# Substitutions in a minibinder against an SRPBCC family protein

The starting design was an 86-residue, three-helix minibinder, modelled with its first two helices lying against an SRPBCC family protein from Actinomycetes.

Target sequence: MTTYHAEKRINHDVTDAFAYLADPANLPEYFPRITSARQVGPDRVQTSAVVDTDGDGDTERVSGEAWFHTDEAKHEITWGSPEHRDYHGSLTVTRGGGESTLLSLQIDAADDHPGIQEALDEALESIAQHLATHSAG

Starting design: NNLEEEEARLRAWRLYLLFLLFDMSRLSAKFEKLVKNAKTEEDRKQVRRVAKIMVGFLREGIPIAPPEQAEFLRKMAEEIKKKAAQ

Predicted structure:
């Protein structure tokens, strides 16, 4: 198990950022490979993607479930495989000083692949760009 | 352009890698369980279906991956097909 960590400071209200990121229905907005996501239990989210399983141009919808938990007191979102054996991750959304927000992302993965660190940095950039277009409520 | 196109491909690869990590880990655990517990032809049919889904996800990544990563994805896909044929 290898731990990867990334941080990014953004100019966005901390409460609004947490509320947006804690809602699994918003996952497709910054993870475009996920076509839909919704809560199906207290700590369970159902996600969908489309894939061309035979390589013939016809796609099919594939669904899965993930463990997904939010902690409002800690401003922490955690997720992982249902058995918590292959990966898990956490995102904290905290005050960064003044009116800024600090996003802190950690992933523990069973497999070490080149480029995971850069991918975490890109994920935070994608989240930040998407939050910048999202109206503060 | 060629620089902008290459940068866009690299960003697509990085986001695909996170998607692969999340979804393939889940499917890999399910696949291993299905292979271990397969006793009937219906079980083996489900093993083959999950294998096709996993290979499909890997196939989508190969065109955008850096060369060394594309080779890794191809090898992983062949290994999955081999296990499903047992």

Target residues are always identified as such below, and all others belong to the binder. On helix 1, R11, R14 and L15 gathered around target E122, while L17 rested on target H113, G115 and I116. L18 met target F31, F19 met target R33, I34 and A49, and F22 sat among target W79, Y87 and I107. Farther along, R26 reached target P82.

Helix 2 placed I53 and F57 against the target's strands, and R59 hydrogen-bonded to a target loop. R49, K52 and E60 formed salt bridges with target E60, D54 and R33, respectively.

All structures were predicted, and each effect came from comparing computed interfaces rather than from measurement.

## 1. R11E+L15Y+L17A

Per the model, R11E+L15Y+L17A probably impaired recognition of the target. R11 and L15 had rested against target E122, and L17 against target H113, G115 and I116. The candidate could not be placed reliably. Glutamate may have repelled target E122, tyrosine may have crowded the site, or alanine may have left a gap, but these effects could not be separated.

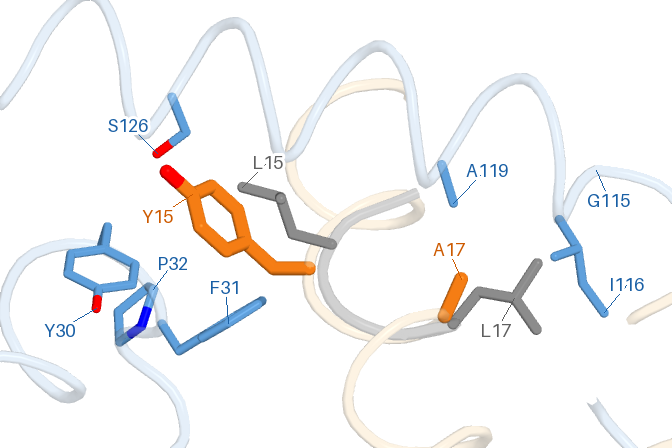
L15Y and L17A are overlaid on the earlier pose near target F31, P32, I116 and A119, with old side chains gray, new ones orange and target residues blue. Dashes in these pictures mark polar contacts in a single prediction; the text counts only contacts that most of the models share.

## 2. E68K

In the prediction, E68K seemed to hurt binding. E68, on helix 3, had made no consistent contact with the target, yet reversing its charge left the binder's position uncertain. The contacts did not explain this result.

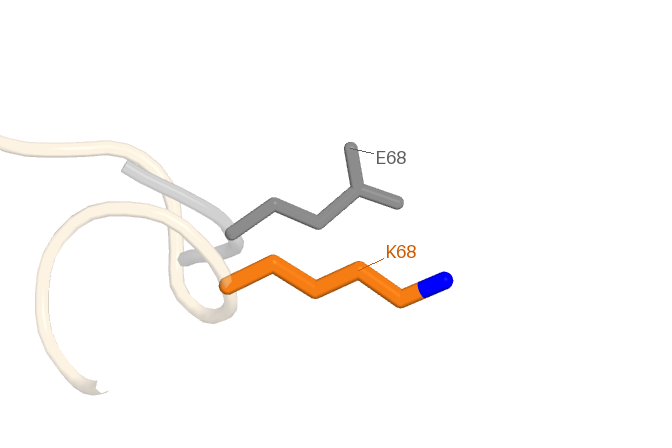
E68K is shown with no target residue close enough to be drawn.

## 3. L17R

With L17R, predicted binding suffered. Leucine had supplied a compact nonpolar surface against target H113, G115 and I116, whereas the arginine variant had no dependable placement. The longer, charged side chain was apparently hard to accommodate in this sequence. The starting design remained the current lead.

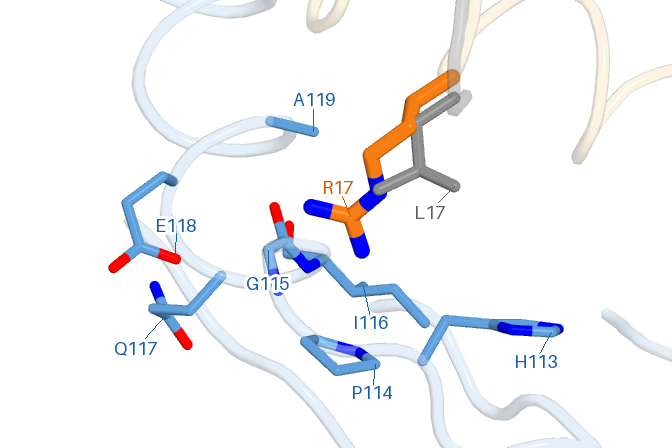
L17R is overlaid on the earlier pose beside target H113, P114, G115 and I116.

## 4. R26Q

Once R26Q was made, the binder was expected to bind the target better. Arginine had leaned on target P82. Glutamine instead touched target S81 and hydrogen-bonded to the backbone of target E65, suggesting that a shorter, neutral amide suited this strand. Elsewhere on helix 1, L15 gained contact with target F31 and A123. This candidate became the current lead.

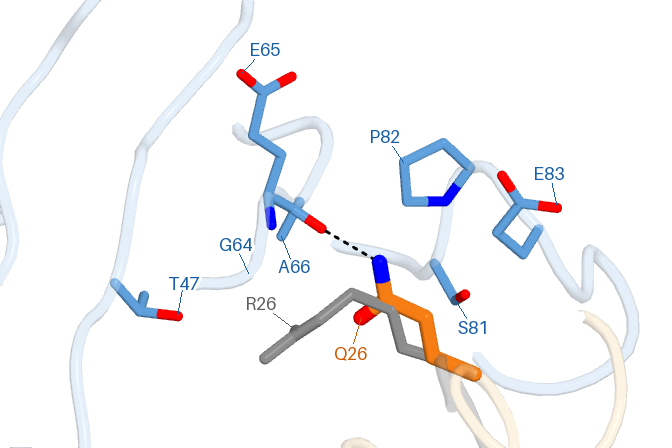
R26Q is shown with target T47, E65, S81 and P82.

## 5. L15V+A29H+I53L+F57M

According to the structural model, L15V+A29H+I53L+F57M greatly decreased binding. L15 had contacted target F31, E122 and A123, while A29 only grazed a target loop. On helix 2, I53 had met target V62, and F57 had covered target R33, A49 and V51. No convincing complex emerged. Although the three hydrophobic positions stayed hydrophobic, their altered shapes may have spoiled the fit.

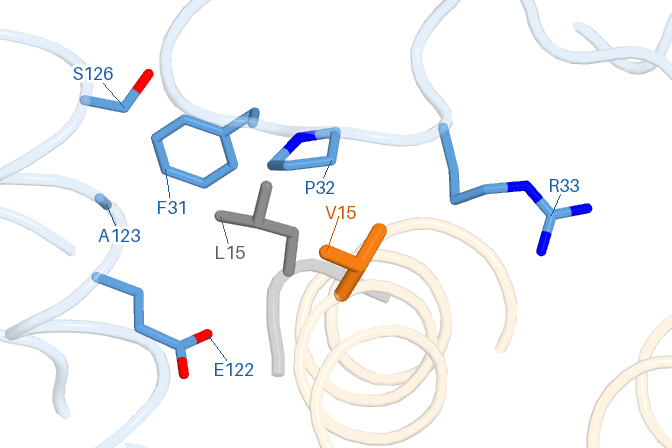
L15V is shown among target F31, E122, A123 and S126.

## 6. L15V+L17F+R59M

Per the model, L15V+L17F+R59M probably impaired recognition severely. The binding arrangement became uncertain. R59 had hydrogen-bonded to the backbone of target D52 and T53, which a methionine side chain cannot do in the same way. Valine also shortened the reach toward target F31 and A123, while phenylalanine added bulk where L17 had met target I116. Any of these could have contributed.

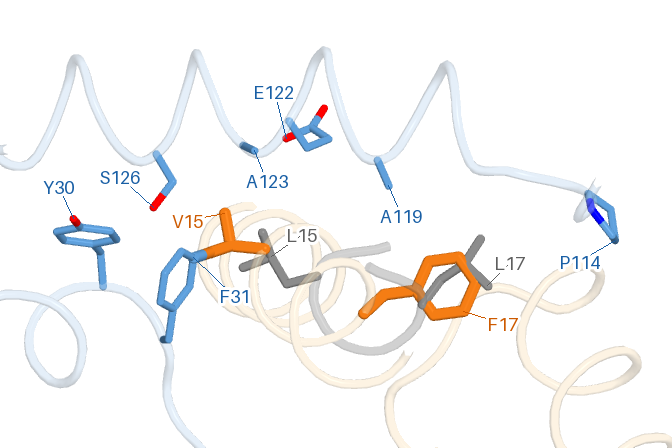
L17F and L15V are shown near target F31, P114, A119 and A123.

## 7. F19I+S25E+R49K+R59K

F19I+S25E+R49K+R59K seemed to hurt predicted binding badly. In the current lead, F19 lay against target R33 and I34, S25 met target Y87, and R49 only brushed target E60. The candidate lacked a reliable pose. Plausible costs included losing the aromatic ring, putting a larger, charged group beside target Y87, and weakening the backbone hydrogen bonds made by R59.

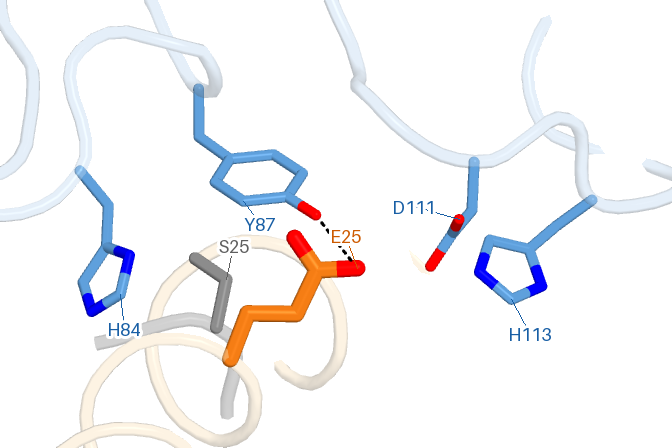
S25E is shown with target H84, Y87, D111 and H113.

## 8. L15V+S25N+K52L

With L15V+S25N+K52L, computed binding suffered greatly. Leucine could not preserve the salt bridge from K52 to target D54, and asparagine enlarged the residue facing target Y87. The model found no trustworthy placement. L15V had now recurred in several large losses, consistent with valine's shorter reach and lower helix propensity, but it had always been accompanied by other substitutions.

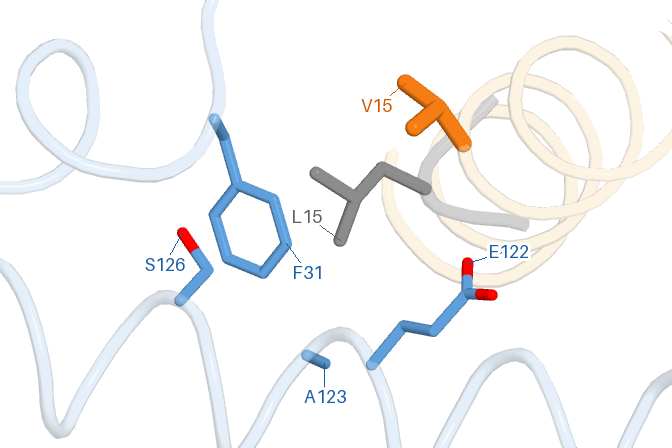
L15V is shown beside target F31, E122, A123 and S126.

## 9. F22K

When F22K was made, the binder was predicted to bind far worse. F22 had nestled among target W79, Y87, H88 and I107, and without it the complex was poorly defined. This single substitution isolated the position's importance. Lysine probably could not replace the ring's broad contact, and burying its charge among largely aromatic and nonpolar residues would be costly.

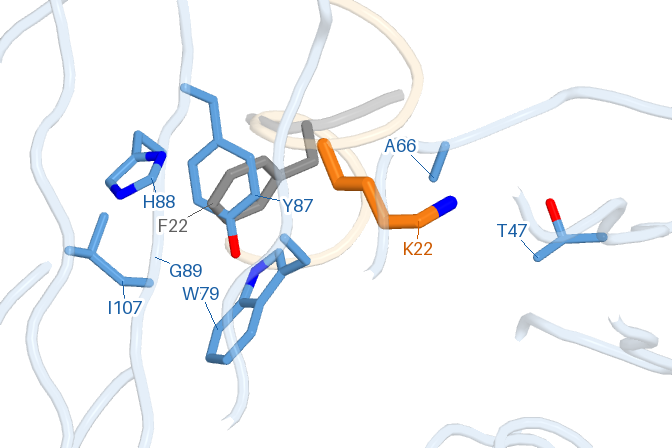
F22K is shown among target W79, Y87, H88 and I107.

## 10. L18E+F22D+R49K

According to the structural model, L18E+F22D+R49K sharply decreased binding. L18 had lain against target A119 and L120, F22 had occupied the aromatic site, and R49 had made only marginal contact. The candidate could not be positioned with confidence. Putting carboxylates, which strongly prefer water, at two hydrophobic positions was a likely cause.

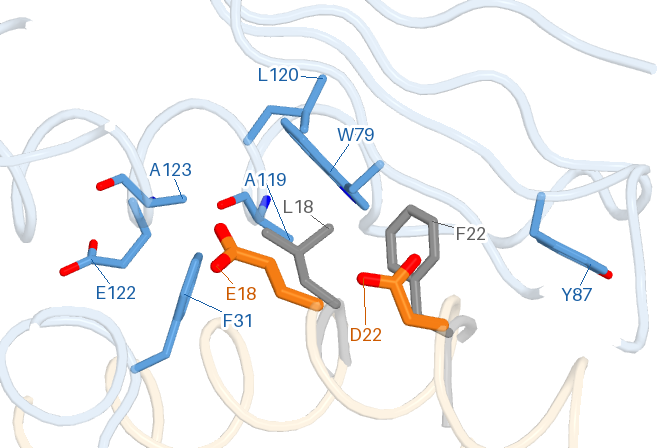
F22D and L18E are overlaid on the earlier pose near target W79, Y87, A119 and L120.

## 11. Q69E

Per the model, Q69E probably enhanced recognition of the target. On helix 3, glutamine had only skimmed target P114, whereas glutamate formed a hydrogen bond to target H113. A carboxylate is a strong hydrogen-bond acceptor, which may explain the gain even though R59 lost its bond to the backbone of target T53. Q69E joined R26Q in the current lead.

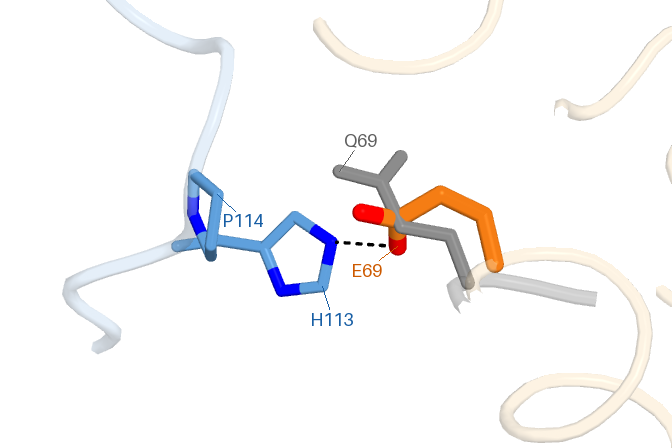
Q69E is shown beside target H113 and P114.

## 12. L17R+A29P+E69D

In the prediction, L17R+A29P+E69D seemed to hurt binding considerably. L17 had still rested on target H113, G115 and I116, and A29 had lightly touched target H84. No dependable pose resulted. Aspartate may have been too short to keep the hydrogen bond from E69 to target H113, and L17R had already been unfavorable alone. The effect of proline could not be separated.

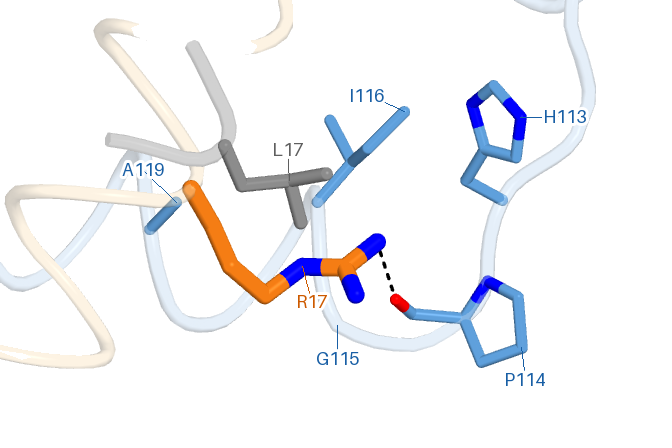
L17R is shown with target H113, P114, I116 and A119.

## 13. L17R+P63A+F72Y

With L17R+P63A+F72Y, predicted binding improved. Arginine kept leucine's contact with target I116 and added a hydrogen bond to the backbone of target P114. L18 gained contact with target L120 and L21 with target H113, although R14 lost target A119 and E69 lost its hydrogen bond.

Positions 63 and 72 made no persistent target contact before or after. Since L17R had fared poorly in candidates 3 and 12, its value apparently depended on the surrounding sequence, perhaps through the way the helices settled together. All three substitutions were carried forward.

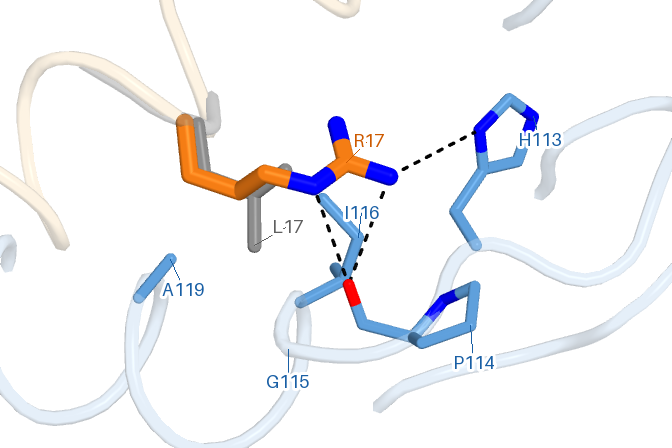
L17R is shown alongside target H113, P114, G115 and I116.

## 14. D23F+S25G+Q26Y

Once D23F+S25G+Q26Y was made, the binder was expected to bind better. D23 had scarcely reached target I34, but phenylalanine spread across that residue and the target strand segments T47 to A49 and V62 to G64. Y26 lay on target G64 and E65 without glutamine's hydrogen bond, and position 25 remained peripheral. The new surface buried by F23 was the likeliest benefit, though it was not tested alone. This candidate became the current lead.

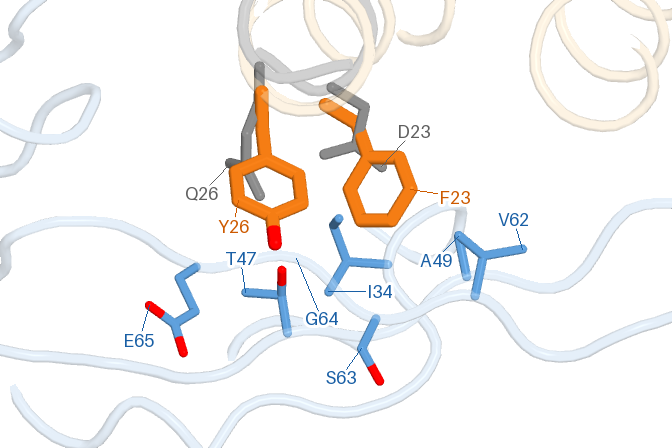
D23F and Q26Y are shown with target I34, T47, A49, V62, G64 and E65.

## 15. G25S+Y26Q+A29P+R49H

According to the structural model, G25S+Y26Q+A29P+R49H increased binding. Restored S25 contacted target Y87, and restored Q26 hydrogen-bonded to target T47 and the backbone of target E65. H49 formed a hydrogen bond to target E60, which arginine had only brushed. Position 29 stayed out of regular contact.

F22 shifted from target I107 toward target I34 and T47, F23 released target I34, and L15 exchanged target F31 for target P32. The added hydrogen bonds plausibly helped, but no single substitution could be credited. All four entered the current lead.

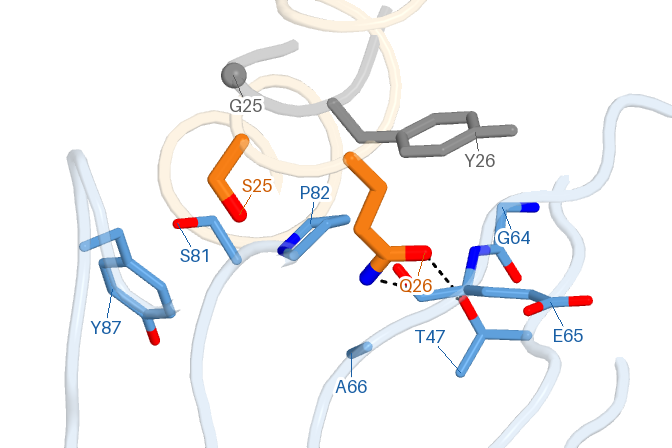
Y26Q and G25S are shown near target T47, E65, A66 and Y87.

## 16. E60V

Per the model, E60V probably impaired recognition severely. The binder's E60 had formed a salt bridge with target R33, and the valine variant had no well-defined placement. With nothing else changed, the result suggested that this charge pair helped hold helix 2 against the target.

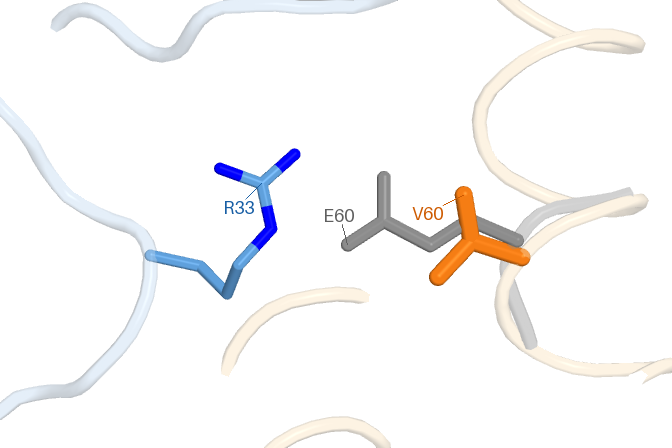
E60V is overlaid on the earlier pose beside target R33.

## 17. L15E+L18V+L21A+E60K

L15E+L18V+L21A+E60K seemed to hurt modelled binding greatly. L15 had contacted target P32, E122, A123 and S126, L18 had met target A119 and L120, and L21 had touched target Y87 and H113. No reliable complex remained. The substitutions reduced the hydrophobic face of helix 1 and may also have set like charges against target E122 and R33.

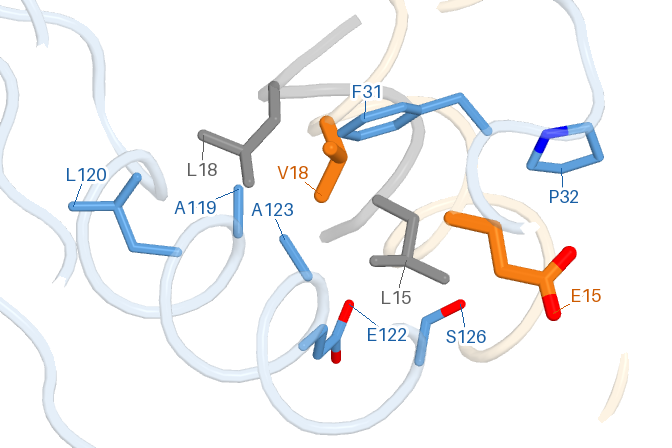
L15E and L18V are shown among target P32, A119, L120, E122 and A123.

## 18. L27M

With L27M, predicted binding suffered. Leucine had made glancing contact with target V62 and S63, which methionine did not maintain. L21 gained target I116, but L15, L18 and F22 lost target P32, A119 and F31, respectively. A change at the rim may therefore have shifted the seating of helix 1. The substitution was not kept.

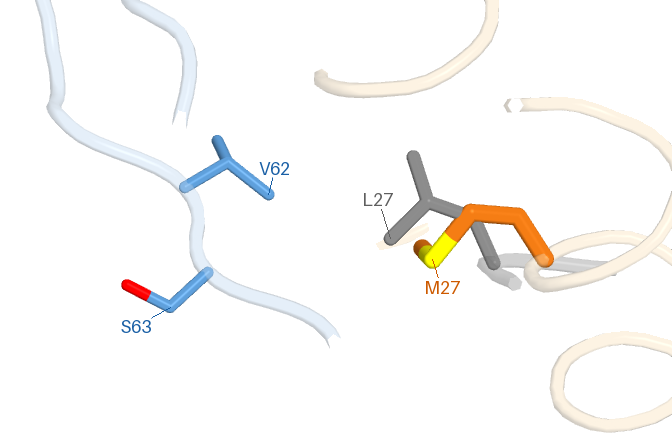
L27M is shown beside target V62 and S63.

## The resulting design

Candidate 15 was the best overall, with a confidently modelled interface and far better predicted binding than the start. It carried L17R+D23F+R26Q+A29P+R49H+P63A+Q69E+F72Y. In this complex, R17 and Y72 both hydrogen-bonded to target H113, and Y72 also rested on target P114.

Final design: NNLEEEEARLRAWRLYRLFLLFFMSQLSPKFEKLVKNAKTEEDRKQVRHVAKIMVGFLREGIAIAPPEEAEYLRKMAEEIKKKAAQ

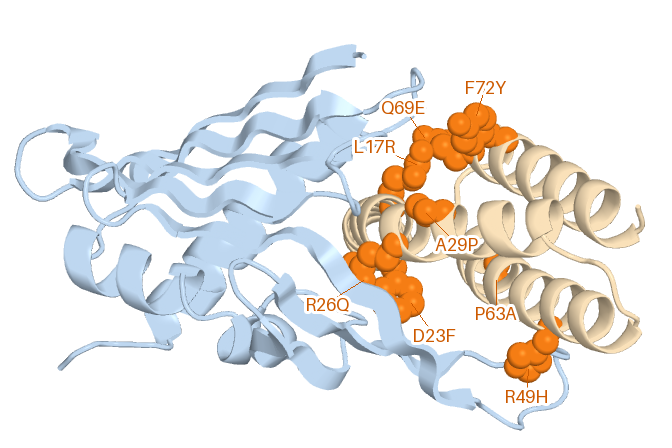
The whole final complex is shown with the target pale blue, the binder pale orange and side chains that differ from the start as orange spheres.

## What the predictions favored

The predictions favored a hydrophobic face on helix 1. It comprised aromatic F22 against target W79 and Y87, F19 and F23 around target A49, and leucines at 15, 18 and 21. I53 and F57 on helix 2 extended this coverage across the target's strands.

Around that face, they favored matched polar groups: a small serine at 25, glutamine at 26 for the backbone of target E65, and glutamate at 60 for target R33. H49, K52 and R59 supplied further polar contacts, although their individual contributions were not isolated. Arginine at 17 was favored only alongside A63 and Y72, in a design carrying E69.

The clearest things to avoid were a charge at position 22 and loss of the acid at 60. Combinations that shortened or charged L15 or L18 also fared poorly, and E68K and L27M showed that even positions with little or no target contact could lower predicted binding.